Engineer: The binder covers a surface of strands and a neighboring helix on an ester cyclase from Desulforhopalus sp. IMCC35007, where hydrophobic side chains lie among charged ones.

The target sequence is: MLCKKFAVQLRTAIPNISIVDIKFLTQDVNTIVWQRAFKGRHEGEMQGIPPSGKKVRWVDLVVTRFENGKIAEEWVVSGLMGELLLKVSRS

The starting nanobody is: QVQLVESGGGSVQAGGSLRLSCAASGKTLLISTMGWFRQAPGKEREGVAALDVNDGETYYADSVKGRFTVSLDNAKNTVYLQMNSLKPEDTALYYCAAPPGLLAGGIDPNWYYYWGQGTQVTVSA

Structure prediction before any mutation:
């Protein structure tokens, strides 16, 4: 789940974060399943993981449910933490 | 699978006004923020203004505060940029953009993924 607070944490840890791809997988009337791919350099602490200084790239699988034209819920399976742990462990 | 179309650009004398429009279509339910950016010849693209469509929060570059206003037409999936007191340095190609999902970054272009084709604004001295 991404909210404004999480986005600030993410930008602090990976200041040059950028989006490299978006894929729509499926949808029904009010729910979209999609992927988003990111890249950047791991320069700050993120959820207890100290910075590795390395380039990171990951994908999120997102399910977004809408009500009245607005986002009501999101479920996120993120590759971020695994990528950060891998890069720290290899240093 | 989001399309953004800008309109309303043109030529105007310094001190004049223009109103830009950005119409969104496609999978517009994923749009949480609509942003305006501009690029003058030989310069990098810079953020101008943005509006979070869920809570109404607005963001402005310091160079346009008090002169430009971003607003939303809820019924039409359309965001506007009202540009008042225009200066020659506002001359640029203006882009509408949107980030994927809830990844709002204010006016930082790195967080925006969907981009329109741009509409030219020219301000004569």
């Amino acid at each position: 789940m991404l909210c404004k607070k999480f986005a600030v944490q993410l930008r602090t840890a990976i200041p040059n974060i950028s989006i490299v791809d978006i894929k729509f997988l499926t949808q029904d009337v009010n729910t979209i399943v999609w992927q988003r791919a990111f890249k950047g350099r791991h320069e700050g602490e993120m959820q207890g993981i100290p910075p590795s200084g390395k380039k990171v790239r990951w994908v999120d699988l997102v399910v977004t449910r809408f009500e009245n034209g607005k986002i009501a819920e999101e479920w996120v399976v993120s590759g971020l933490m695994g990528e950060l742990l891998l890069k720290v462990s290899r240093s | 699978q989001v399309q953004l179309v800008e309109s309303g650009g043109g030529s105007v004398q310094a001190g004049g006004s223009l109103r830009l429009s950005c119409a969104a279509s496609g999978k517009t339910l994923l749009i949480s923020t609509m942003g305006w950016f501009r690029q003058a010849p030989g310069k990098e693209r810079e953020g101008v203004a943005a509006l979070d469509v869920n809570d109404g929060e607005t963001y402005y570059a310091d160079s346009v505060k008090g002169r430009f206003t971003v607003s939303l037409d809820n019924a039409k999936n359309t965001v506007y940029l009202q540009m008042n007191s225009l200066k020659p340095e506002d001359t640029a190609l203006y882009y509408c953009a949107a980030p994927p999902g809830l990844l709002a970054g204010g006016i930082d272009p790195n967080w925006y993924y969907y981009w329109g084709q741009g509409t030219q604004v020219t301000v004569s001295a």

Analyst: All structures and binding effects discussed here are computed predictions, not experimental measurements.

Engineer: The first trial mutates the binder with Leu29→Glu/Leu103→His/Tyr114→Arg. What happens?

Analyst: Predicted binding is weaker. Originally, Leu29 in CDR1 rests against target Phe66, and Leu103 in CDR3 against target Arg36 and Phe38. Polar replacements may suit these surfaces poorly, but the variant has no reliable pose to confirm that.

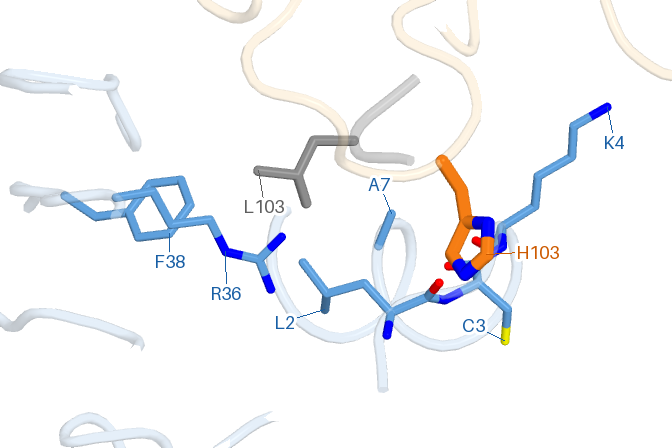
Leu103→His, with the old side chain gray, the new one orange, and target residues including Arg36 and Phe38 blue. Here and below, any dashes link polar atoms that lie close in one sampled model; the text goes by what most predictions agree on, which may be fewer bonds.

Engineer: What about Glu57→Thr/Leu103→Met/Tyr112→Phe?

Analyst: Predicted binding is essentially unchanged, so the starting design stays. Met103 preserves leucine's contacts, and position 112 makes no lasting contact either way. Thr57 gives up a CDR2 salt bridge to target Lys4, suggesting that bridge is dispensable.

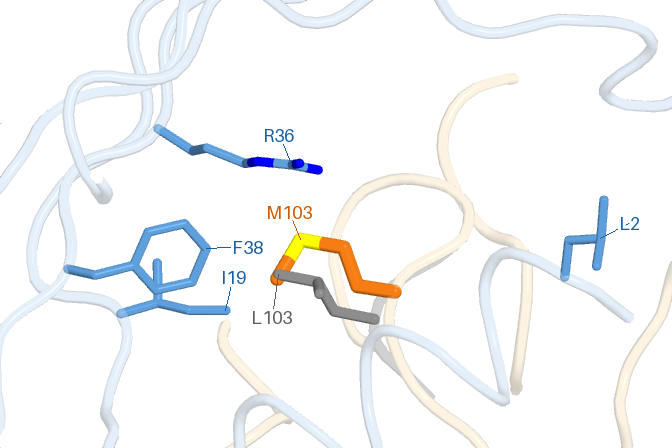
Leu103→Met beside target Arg36 and Phe38.

Engineer: And Leu102→Phe/Tyr112→Asn/Tyr113→Phe, all in CDR3?

Analyst: They are predicted to impair binding. Leu102 lies against target Ile71 and Glu74, and Tyr113 along target Ile19, Asp21 and Ile22. The new contacts are uncertain; added bulk at 102 or the missing hydroxyl at 113 could matter.

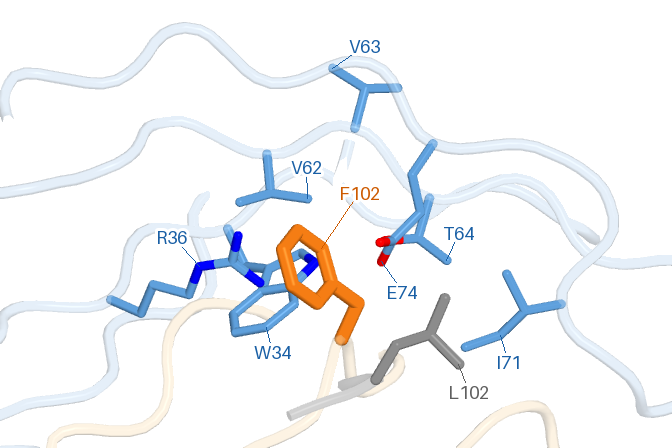
Leu102→Phe near target Trp34, Ile71 and Glu74.

Engineer: How does Asp52→Tyr/Asn54→Arg/Tyr114→Asp fare?

Analyst: It is predicted to weaken binding. Asp52 in CDR2 forms a salt bridge with target Lys4, while Asn54 grazes target Lys70. No clear pose emerges, but removing an acid and adding a positive charge near lysines is plausibly unfavorable.

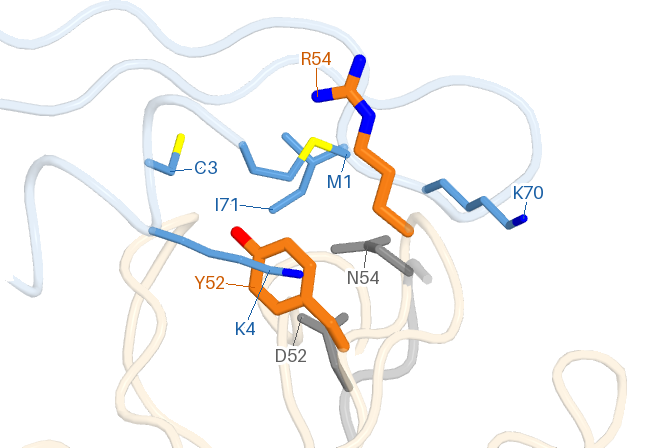
Asp52→Tyr/Asn54→Arg with target Lys4, Lys70 and Ile71.

Engineer: What does Asn54→His/Asn110→Arg do?

Analyst: Predicted binding is weaker. Both asparagines only brush the target, Asn54 near its Lys70 and Ile71, Asn110 near its Ile17. With the replacements not reliably placed, the contacts don't explain this result.

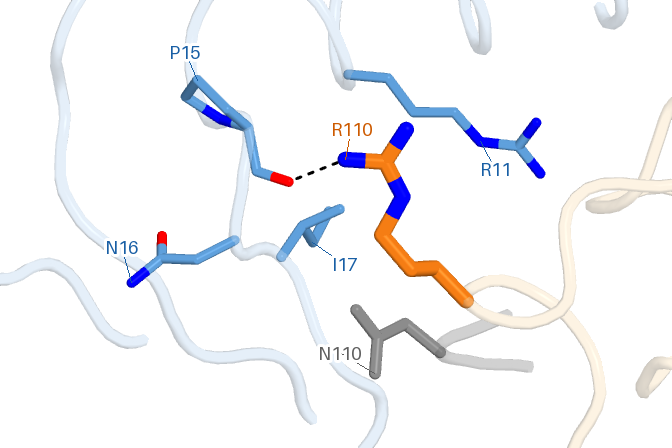
Asn110→Arg near target Arg11 and Ile17.

Engineer: And Lys27→Pro/Leu30→Asp/Asp55→Asn?

Analyst: This set is predicted to impair binding. Leu30 in CDR1 nestles among target Phe24, Ile32, Trp34, Thr64 and Phe66, where burying a charge is probably costly. The pose is unresolved, however, and Lys27's hydrogen bond to target Gln27 and Asp55's bridge to target Lys4 are also at stake.

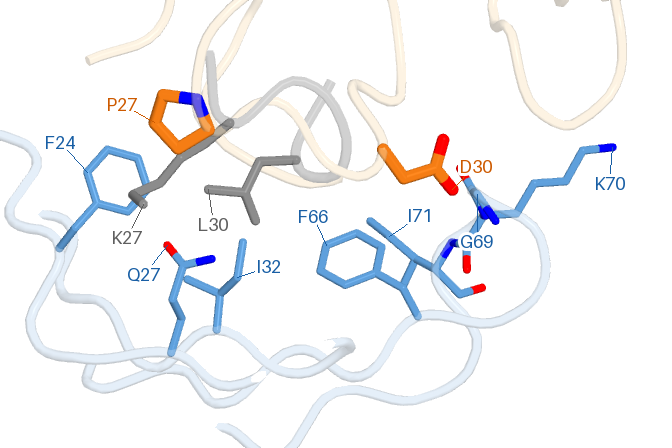
Lys27→Pro/Leu30→Asp with target Phe24, Gln27 and Phe66.

Engineer: What comes of Asp52→Tyr/Leu103→Met/Trp111→Leu?

Analyst: Binding is predicted to weaken. Trp111 in CDR3 spans target Leu10, Arg11 and Ile17. The new arrangement is unclear, but since Met103 appears tolerated earlier, suspicion falls on losing the broad ring or Asp52's charge.

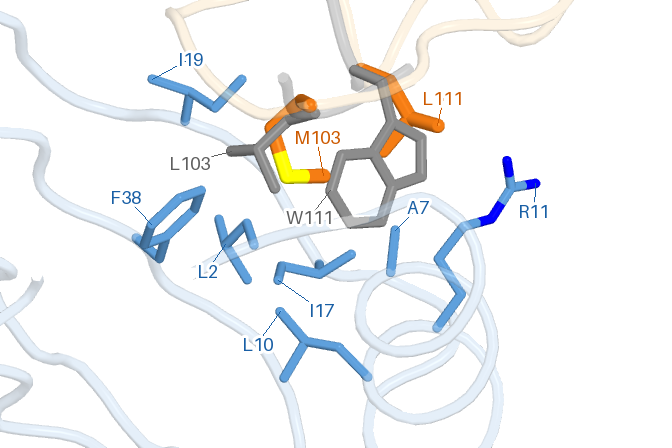
Leu103→Met/Trp111→Leu among target Leu10, Arg11, Ile17 and Phe38.

Engineer: How about Leu30→Asn/Leu103→Asp/Tyr113→Arg?

Analyst: Predicted binding is weaker, so the start remains the best design so far. All three original residues cover largely hydrophobic parts of the target. The replacements have no dependable placement, and their polarity probably makes them harder to bury.

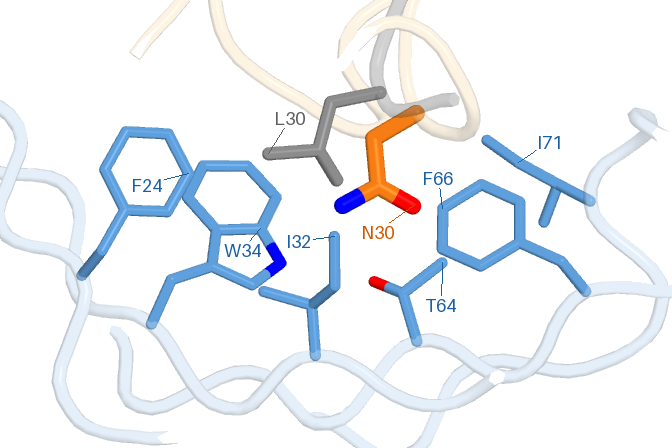
Leu30→Asn amid target Phe24, Ile32, Trp34 and Phe66.

Engineer: What happens with Thr33→Asp/Val53→Thr/Leu102→Arg?

Analyst: It is predicted to improve binding, and all three mutations carry forward. The reason isn't obvious: Asp33 has no stable contact, Thr53 still skims target Lys70, and Arg102 trades leucine's packing for a potentially repulsive spot near target Lys4. Changes elsewhere may compensate. Binder Ala104 now meets that lysine and binder Asn110 hydrogen-bonds to target Ile17's backbone, although binder Gln1 and Leu103 lose target Phe24 and Phe38, respectively.

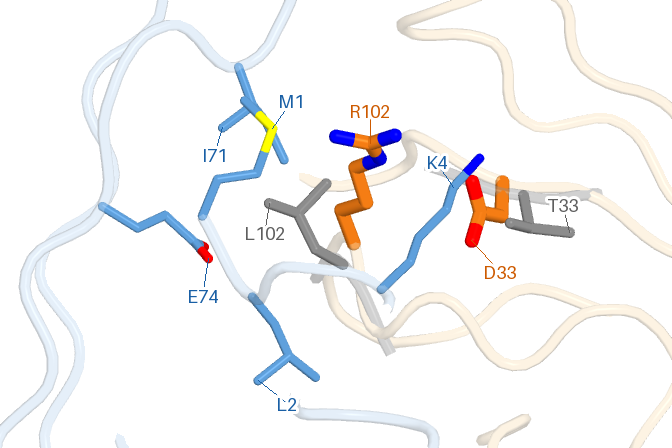
Thr33→Asp/Leu102→Arg with target Lys4, Ile71 and Glu74.

Engineer: On that design, what does Leu30→Tyr/Asn54→Ser do?

Analyst: Predicted binding is much weaker. Tyrosine may be too large for Leu30's hydrophobic niche, and serine may be too short to keep the hydrogen bond Asn54 now makes to target Ile71's backbone. There is no trustworthy pose to test either idea.

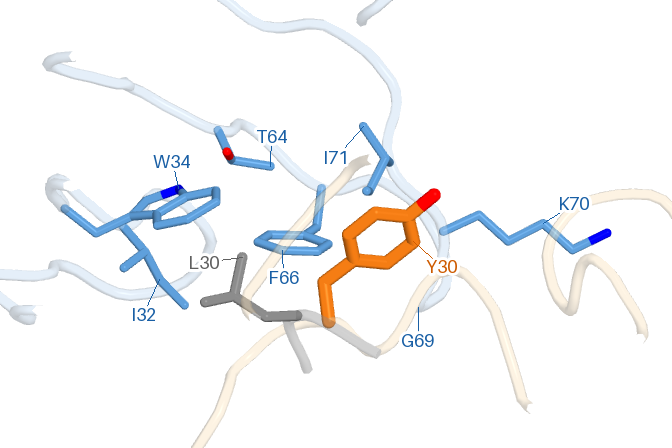
Leu30→Tyr among target Ile32, Trp34 and Phe66.

Engineer: And Ser32→Thr/Gly105→Asn/Asn110→Gln?

Analyst: They are predicted to impair binding severely. Ser32 and Gly105 lightly touch target Ile71 and Arg11, respectively, while Asn110 bonds to target Ile17. Every replacement is larger, so crowding is possible, though the resulting contacts are unknown.

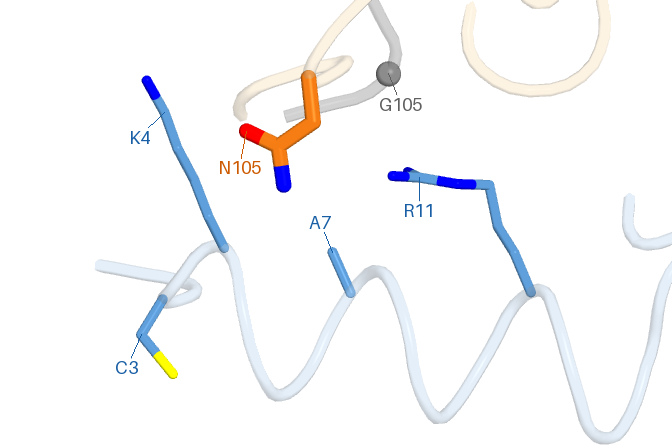
Gly105→Asn near target Lys4, Ala7 and Arg11.

Engineer: What about Asn54→Met/Ala104→Tyr?

Analyst: Binding is predicted to weaken sharply. Methionine cannot donate Asn54's side-chain hydrogen bond, and tyrosine may not fit where Ala104 sits against target Lys4 and bonds through its backbone to target Arg11. Without a settled pose, both explanations are tentative.

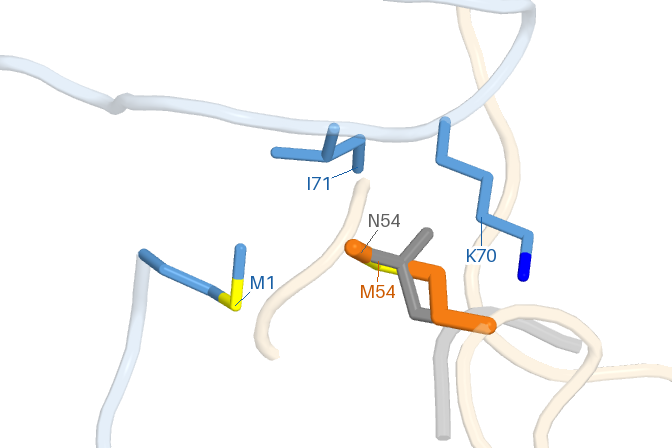
Asn54→Met beside target Lys70 and Ile71.

Engineer: How does Ser32→Gly/Asp55→Ser/Glu57→Ser compare?

Analyst: Predicted binding is weaker than for the best design so far. Both acids pair with target Lys4, and serines cannot form salt bridges. Losing both may hurt in this design, or glycine may loosen CDR1; the new geometry is uncertain.

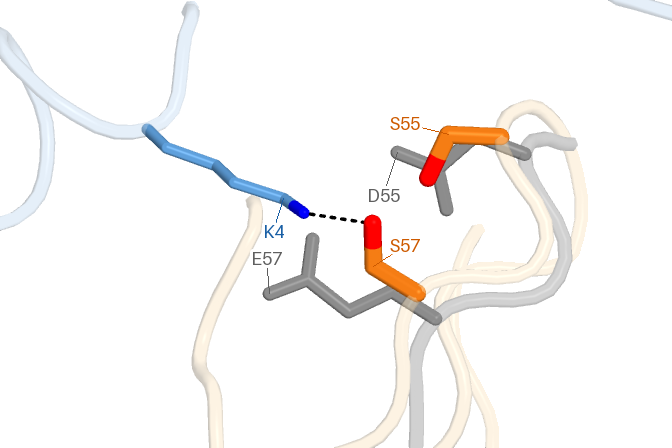
Asp55→Ser/Glu57→Ser with target Lys4.

Engineer: And Pro100→Val/Ala104→Gly/Asn110→Leu?

Analyst: These are predicted to strengthen binding, and all are kept. Val100 retains target Ile22 and Trp34 but leaves Ile19, Gly104 only skims the helix, and Leu110 exchanges the bond to target Ile17 for packing against Arg11. Binder Leu103 and Trp111 both gain target Ala7, and Leu103 regains target Phe38. CDR3 may be seating better, enough to offset binder Asp55, Glu57 and Tyr59 losing their links to target Lys4.

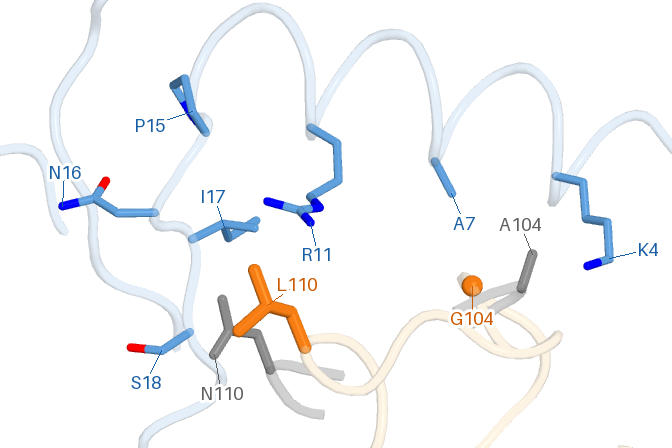
Ala104→Gly/Asn110→Leu near target Lys4, Ala7, Arg11 and Ile17.

Engineer: From there, what does Ser32→Gly/Val100→Pro/Asp108→Glu do?

Analyst: Predicted binding is far weaker. Asp108 forms a salt bridge with target Arg11, which the longer glutamate might misalign. Restoring proline or adding glycine could also disturb the loops, and no reliable structure distinguishes these possibilities.

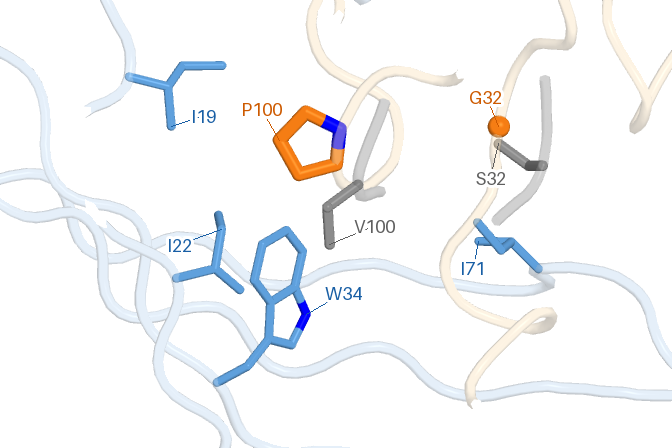
Ser32→Gly/Val100→Pro with target Ile22, Trp34 and Ile71.

Engineer: What about Gly101→Lys/Leu110→Tyr?

Analyst: The pair is predicted to weaken binding greatly. Gly101 lies close to target Trp34, Ile71 and Glu74, and Leu110 leans on target Arg11. Larger side chains may crowd CDR3 off this surface, although their placement is unresolved.

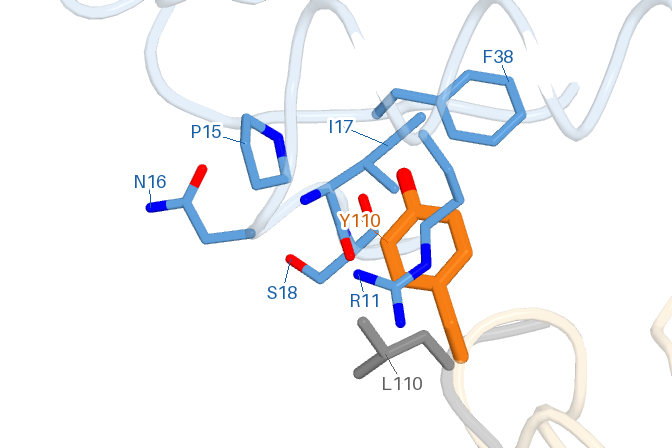
Leu110→Tyr near target Arg11, Pro15 and Ile17.

Engineer: And Leu30→Pro/Pro99→Leu?

Analyst: Predicted binding is stronger, and both mutations stay. Pro30 keeps target Ile32, Trp34, Thr64 and Phe66, and swaps Phe24 for Ile71. Binder Leu29 shifts from target Phe66 to Ile22 and Phe24, so a reshaped CDR1 may cover the patch better. Position 99 has no persistent contact before or after, but could contribute through CDR3's shape.

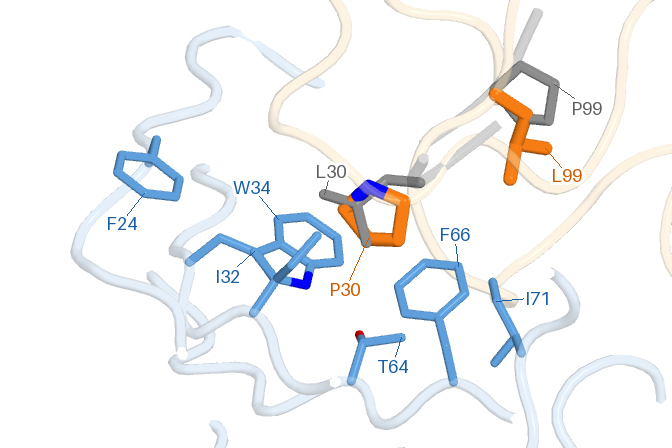
Leu30→Pro/Pro99→Leu with target Phe24, Trp34, Phe66 and Ile71.

Engineer: Which design is best overall?

Analyst: The one carrying Leu30→Pro/Thr33→Asp/Val53→Thr/Pro99→Leu/Pro100→Val/Leu102→Arg/Ala104→Gly/Asn110→Leu. Its predicted binding is much stronger than the starting design's, with moderate confidence in the modelled interface.

Its sequence is: QVQLVESGGGSVQAGGSLRLSCAASGKTLPISDMGWFRQAPGKEREGVAALDTNDGETYYADSVKGRFTVSLDNAKNTVYLQMNSLKPEDTALYYCAALVGRLGGGIDPLWYYYWGQGTQVTVSA

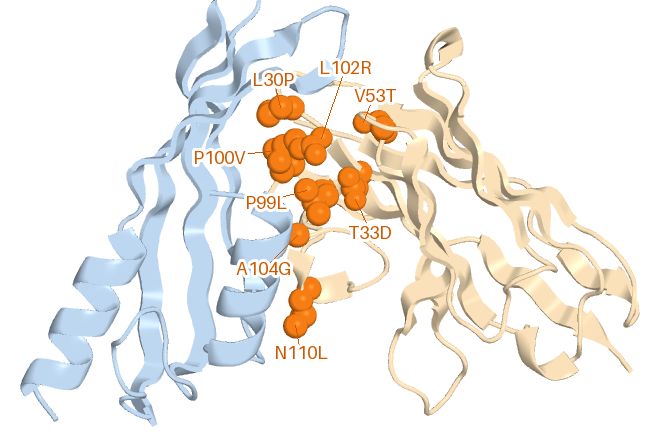
The final complex, target pale blue and binder pale orange, with side chains that differ from the start as orange spheres.

Engineer: So what does this target want from a binder?

Analyst: The predictions favor nonpolar side chains of modest size at binder positions 29, 30 and 100, covering the target's strands around Trp34. They also favor leucine or possibly methionine at 103 against target Arg36 and Phe38, with aromatic Trp111 on the helix and Tyr113 along target Ile19 to Ile22.

Polar contacts surround that packing. In the final model, binder Asp33 and Asp52 pair with target Lys4, binder Asp108 pairs with target Arg11, and binder Asn54 bonds to target Ile71's backbone. Binder Arg102 lies against target Ile71 and Glu74, and binder Leu110 against target Arg11.

The predictions disfavor polar or bulky residues at 30, polar ones at 103, enlargement at 101, 104 and 105, and replacing Asp52 or Asn54. Because every trial combines mutations, these preferences are inferences from groups of changes.